# Shaping a minibinder for the KHA domain of rice AKT2

The starting design is a 92-residue helical minibinder with no reliably predicted placement on its target, the KHA domain of the potassium channel AKT2 from Oryza sativa subsp. japonica. All structures and binding effects described here are computed, and none has been measured.

Target sequence: RVSIYRGHPFVRNRSSEAGKLINLPGTMEEFRIIIEEKLKVDARKTLIMNDEGAEIDSIDVIRDNDKLFIVTEEHMTAVASMDSVSGS

Starting design: DSNLKFNGMSSRDFTRAMLRLYPIMQRERKNGSLSAADLREQRRTLRALIRGVARGPDRRRLLRELERAGNTARGLRAVRREVFRFIKEALQ

The predicted pose of the binder on its target:
């Protein structure tokens, strides 16, 4: 079993977000379907990261009780806003 | 929304590029400076972003500004802010 979270492990996330516990499927394709259903994201456009910030591209490297972070481009537009000078 | 204006750059490649920039931005804020390696990586990443998200006159302008910036911290930050403004306006 693994826990999946929306967002990057190192990019500050303001929302309180509970992880979702899932049974790990046999393929990345099946995993992306579960991610899409559980987190309501387009999983085809996501990166899957571990809590150390390493990208996970194979189901075989995922261990029991891993925490996996599902990073979307929406999270990255928040990064772009952090560099903004709109506050000035 | 998420498929906006990617000119051969996938959403995953966009996300990877932004994730490469984020730690560089954080080190700049924390340390007040960047290493030569960070400057080179930032420049390379910005070039990929410009080519992937901008078209026509905007792409040519941003690439020219990037070449003028060289590997200087101030120049690359200015280009980065312009690229980020372009991305934010494109995605609203």
């Amino acid at each position: 079993r693994v826990s999946i979270y929306r967002g990057h492990p190192f990019v500050r996330n303001r929302s309180s977000e509970a992880g979702k516990l899932i049974n790990l499927p046999g393929t990345m394709e099946e995993f992306r379907i579960i991610i899409e259903e559980k987190l309501k994201v387009d999983a085809r456009k996501t990166l899957i990261m571990n809590d150390e910030g390493a990208e996970i591209d194979s189901i075989d490297v995922i261990r029991d009780n891993d925490k996996l972070f599902i990073v979307t481009e929406e999270h990255m537009t928040a990064v772009a806003s952090m560099d903004s000078v709109s506050g000035s | 929304d998420s498929n906006l204006k990617f000119n051969g750059m996938s959403s995953r490649d966009f996300t990877r590029a932004m994730l490469r920039l984020y730690p560089i931005m954080q080190r700049e804020r924390k340390n007040g400076s960047l290493s030569a390696a960070d400057l080179r990586e930032q420049r390379r990443t910005l070039r990929a972003l410009i080519r992937g998200v901008a078209r026509g006159p905007d792409r040519r302008r941003l690439l020219r500004e990037l070449e003028r910036a060289g590997n200087t911290a101030r120049g690359l930050r200015a280009v980065r802010r312009e690229v980020f403004r372009f991305i934010k306006e494109a995605l609203q």

Each round makes one or more swaps in the working design, the best binder up to that point.

## 1. L19Q

What happens when L19Q puts a polar amide into binder helix 1?

The variant underperforms the start in silico and is dropped. Neither design has a dependable placement, so contacts cannot explain the difference.

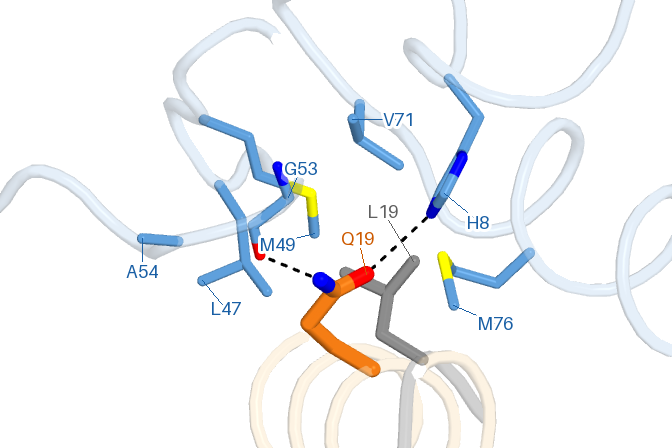
L19Q near target H8, L47, M49 and V71, with the old side chain gray, the new one orange and target residues blue. Throughout, dashed lines are the polar contacts of just the one model drawn; the description keeps to bonds found in a majority of the models.

## 2. M18R

How does the design respond to a positive charge next door, from M18R?

It underperforms in silico, and M18 stays. Arginine replaces a flexible nonpolar side chain, but with the complex uncertain before and after, no particular contact can be blamed.

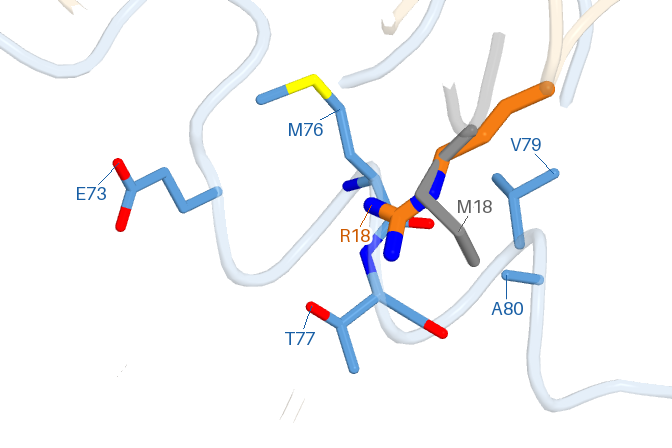
M18R with target E73, M76, T77, V79 and A80.

## 3. F14N + L19F

What follows when F14N + L19F removes one aromatic ring from helix 1 and adds another?

The pair slightly outperforms the start in silico and becomes the working design. The binder now has a defined position, with its N14 against target M76 and its F19 among target H8, V11, V71, H75 and V79. That largely nonpolar patch plausibly accommodates a ring, though neither swap can be credited separately.

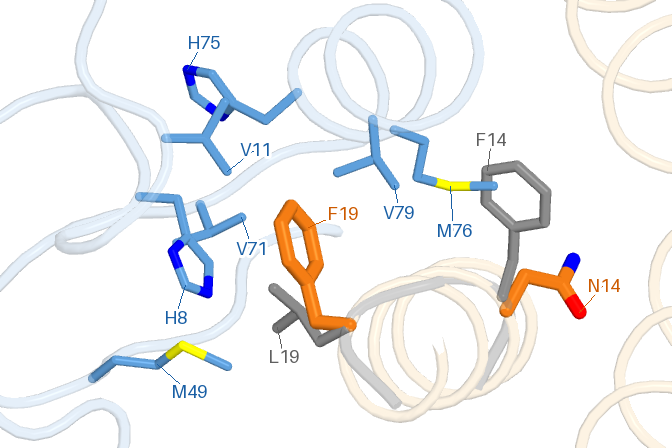
F14N + L19F with target H8, V11, V71, H75, M76 and V79.

## 4. F84N

How does F84N, a change from aromatic to small and polar, fare in helix 4?

It slightly outperforms the working design in silico and is kept. Binder F84 lies against target V79, A80 and D83. Asparagine gives up V79 but keeps the others and hydrogen-bonds to D83, suggesting that an amide suits this acidic neighbor. Elsewhere, binder R29 gains a hydrogen bond to the backbone of target M82.

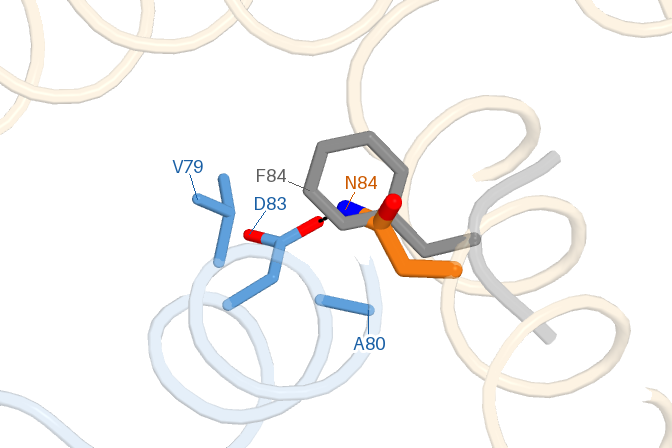
F84N beside target V79, A80 and D83.

## 5. K88R

Does exchanging one basic side chain for another, K88R, matter in helix 4?

The variant is about level with the working design in silico, so K88 remains. Both side chains touch target A80 and S81, and arginine adds a hydrogen bond to the A80 backbone and contact with target S84. Other contacts come and go, including loss of the bond from binder R29 to target M82, so the changes may cancel.

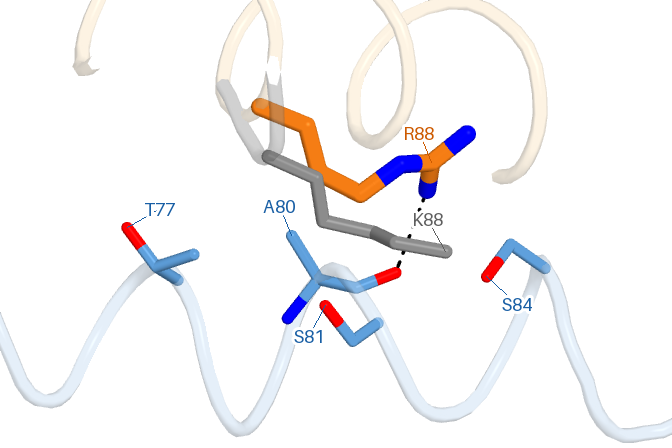
K88R with target T77, A80, S81 and S84.

## 6. T15I + F19L

What do the aliphatic side chains of T15I + F19L do in helix 1?

Together they outperform the working design in silico, and both are carried forward. Binder T15 touches target L47 and V71, while isoleucine also reaches T72 and M76. At binder position 19, leucine keeps target H8 and trades V71, H75 and V79 for M49. Replacing threonine's hydroxyl with hydrocarbon may suit these greasy surroundings, but the round does not separate the two swaps.

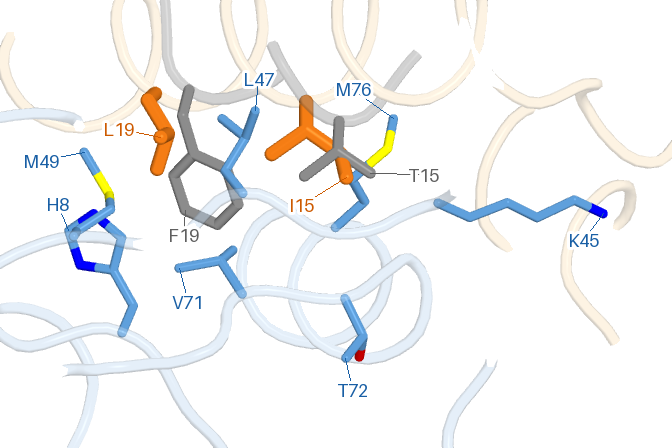
T15I + F19L among target H8, L47, M49, V71, T72 and M76.

## 7. K88R

With helix 1 altered, what does K88R do now?

It roughly matches the working design in silico and is not adopted. Binder K88 here hydrogen-bonds to target S84, whereas arginine bonds to the backbone of target A80. Both touch A80 and S81, so this looks like an even trade.

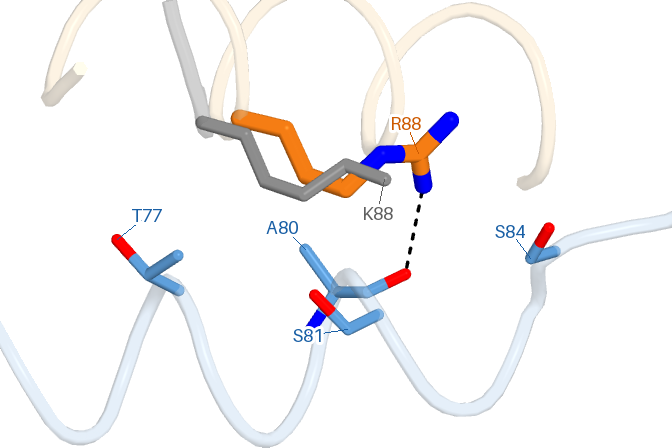
K88R alongside target T77, A80, S81 and S84.

## 8. R12V + K88R

What if the same swap is paired with a change in helix 1, as R12V + K88R?

This combination underperforms in silico and is set aside. Binder R12 rests against target T46 and L47 and hydrogen-bonds to the backbone of target R44, while valine only grazes these residues. Since K88R alone changes little, R12V is the likely cause. Arginine's reach and hydrogen bonding seem to outweigh its closeness to the positive charge of target R32.

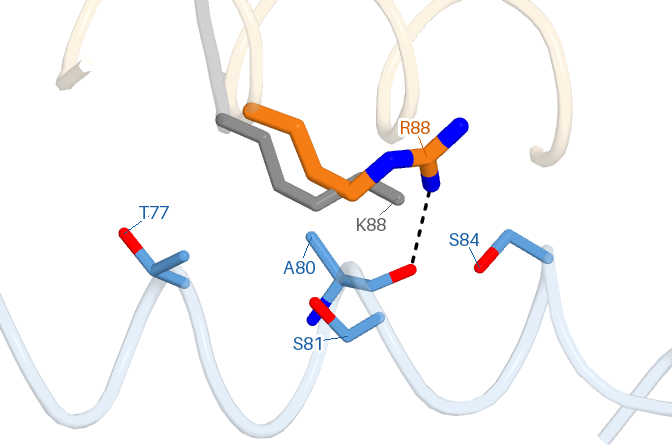
The K88R swap of this pair, with target T77, A80, S81 and S84.

## 9. R12W

Can a large aromatic side chain stand in for arginine through R12W?

The variant underperforms by a wide margin in silico, and R12 stays. The binder no longer has a trustworthy placement, where before its R12 engaged target R44, T46 and L47. Bulk alone apparently cannot replace a flexible hydrogen-bond donor here.

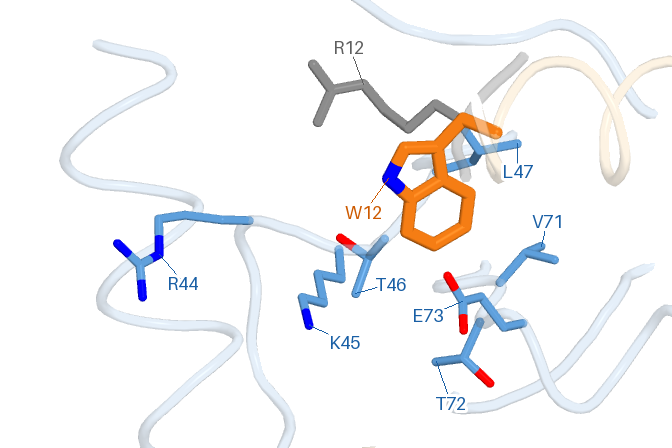
R12W near target R44, K45, T46 and L47.

## 10. R16W + M25H

How does helix 1 take the two rings introduced by R16W + M25H?

In silico the pair falls far below the working design and is discarded. Beforehand, binder R16 lies on target L47 and forms a salt bridge with E55, while binder M25 touches target V79, M82 and D83. Afterward, the arrangement of the complex is uncertain. Losing the salt bridge is a plausible cause, but either swap could be responsible.

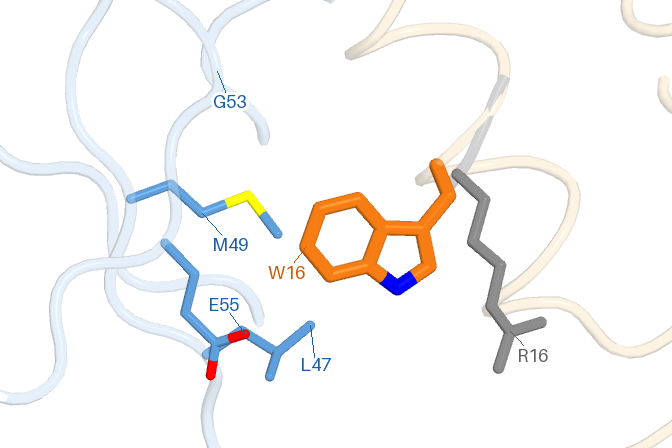
R16W with target L47, M49, G53 and E55, the old binder superimposed on the new pose.

## 11. R12V + Y22V

What comes of shortening two side chains with R12V + Y22V?

The result underperforms in silico, and neither swap is kept. Binder V12 touches target K45 and L47 but lacks arginine's bond to the R44 backbone. Binder V22 retains tyrosine's contacts with target V11 and V79 but misses M82. Because R12V also appears in the setback of round 8, any separate cost of Y22V is unclear.

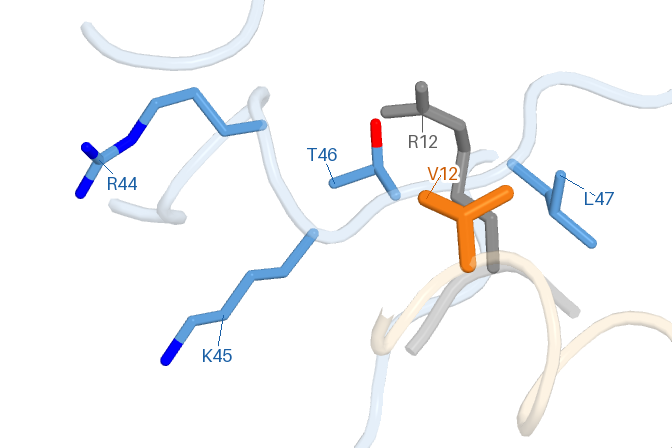
R12V with target R44, K45, T46 and L47.

## 12. R81Y

What is the effect of R81Y in helix 4?

The variant performs about on a par with the working design in silico, which stays unchanged. Binder R81 only brushes target D83, whereas tyrosine lies against D83 and S86 and hydrogen-bonds to S86. Meanwhile, binder L19 loses target M49 and binder L91 loses target M76, which may offset the gains at the edge.

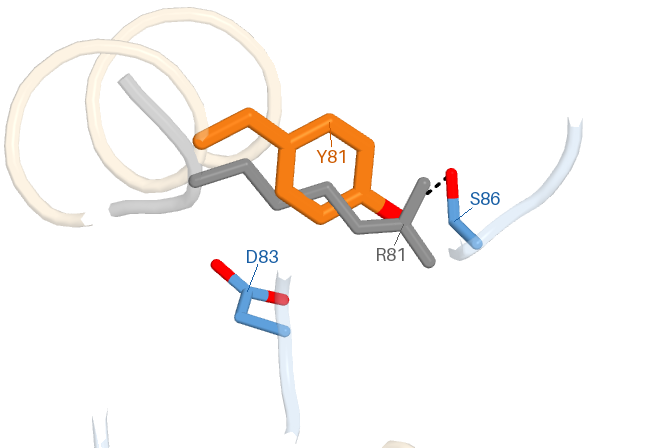
R81Y beside target D83 and S86.

## 13. N14F

What happens when N14F returns position 14 to its starting residue?

It outperforms the working design in silico and is carried forward. Binder N14 touches only target M76, while phenylalanine spans M76 and E73, probably covering more of the target helix. Binder R12 also gains hydrogen bonds to the backbone of target A43 and T46. The slight gain in round 3 may therefore have come despite F14N, although the surrounding sequence differs.

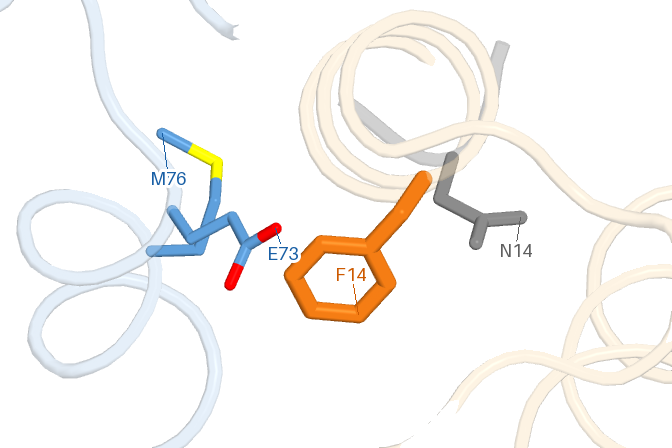
N14F with target E73 and M76.

## 14. F14W

How does a larger ring, from F14W, compare at the same position?

It underperforms heavily in silico, so F14 remains. Tryptophan still touches target E73 and M76 and even hydrogen-bonds to E73, so its own contacts do not explain the drop. Its bulk may disturb the wider fit, since binder R12 loses its bond to target A43 and binder Y22 moves from target V11 to H8.

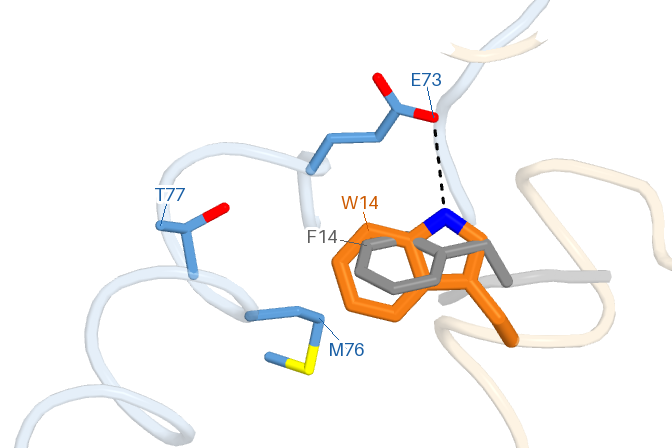
F14W with target E73, M76 and T77.

## 15. F14K + L91E

What results when F14K + L91E turns two nonpolar side chains into charged ones?

The variant greatly underperforms in silico and is rejected. The binder shifts, with its K14 forming a salt bridge to target E73 and its E91 forming one to target K45. Both positions lose target M76, and E91 also loses target T77 and sits near the like charge of E73. The salt bridges apparently cannot repay the lost nonpolar contact, though each swap's share is unknown.

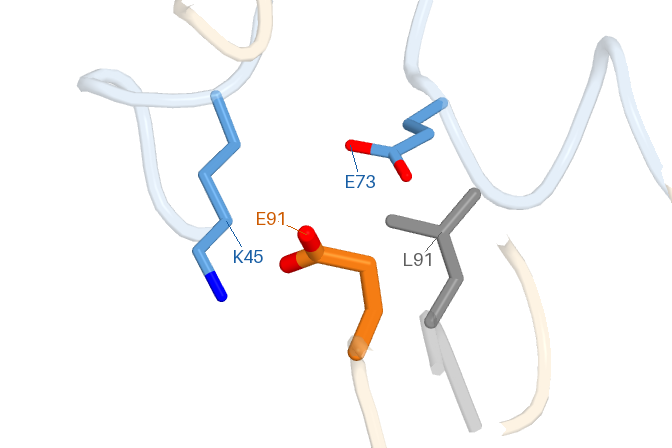
L91E with target K45 and E73, the old binder superimposed on the new pose.

## 16. R16N + M18Y

Where does R16N + M18Y, with one side chain shorter and one bulkier, leave the design?

It underperforms by a large margin in silico, and neither swap is retained. In the working design, binder R16 pairs with target E55, and binder M18 nestles against target M76, V79 and A80. The variant cannot be placed reliably. Lost charge pairing, crowding by tyrosine or both could account for this.

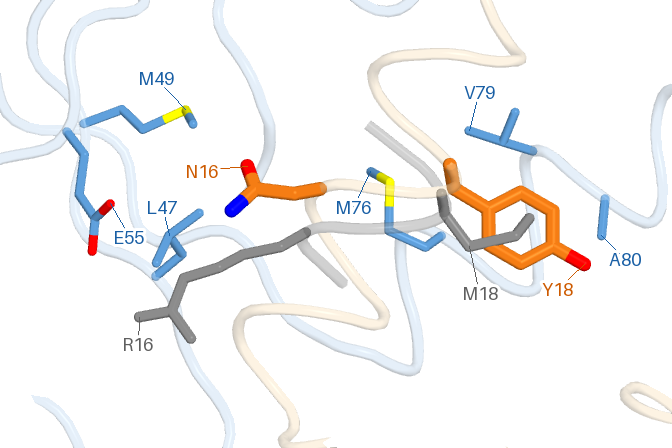
R16N + M18Y with target L47, M49, E55, M76, V79 and A80.

## The resulting design and its interface

The best design overall is the one from round 13. It far outperforms the start in silico and has a confidently predicted interface. Because positions 14 and 19 return to their original residues, it differs from the start only by T15I + F84N.

Final design: DSNLKFNGMSSRDFIRAMLRLYPIMQRERKNGSLSAADLREQRRTLRALIRGVARGPDRRRLLRELERAGNTARGLRAVRREVNRFIKEALQ

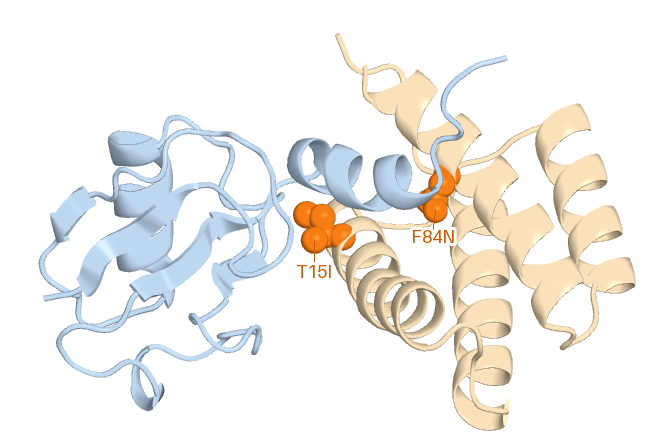
The whole final complex, with the target pale blue, the binder pale orange and side chains that differ from the start as orange spheres.

The predictions favor a nonpolar face on binder helix 1, covering target L47, M49, V71, M76 and V79. That means phenylalanine at binder position 14, isoleucine at 15, methionine at 18 and leucine at 19. Binder Y22 and M25 extend this face to target M82, and L91 from helix 4 joins it at target M76, although these three are varied only in paired swaps.

Around that core, the predictions favor polar side chains with matching partners: binder R12 reaching the backbone of the target loop from A43 to T46, binder R16 pairing with target E55, and a small amide at binder position 84 bonding to target D83. Binder positions 81 and 88 tolerate the alternatives tried without clear benefit.

For predicted binding, the changes to avoid are charges in the nonpolar face, glutamine at 19, tryptophan at 14, and short or aromatic replacements for R12 and, less certainly, R16. An added hydrogen bond or salt bridge is unlikely to help if the surrounding nonpolar fit suffers.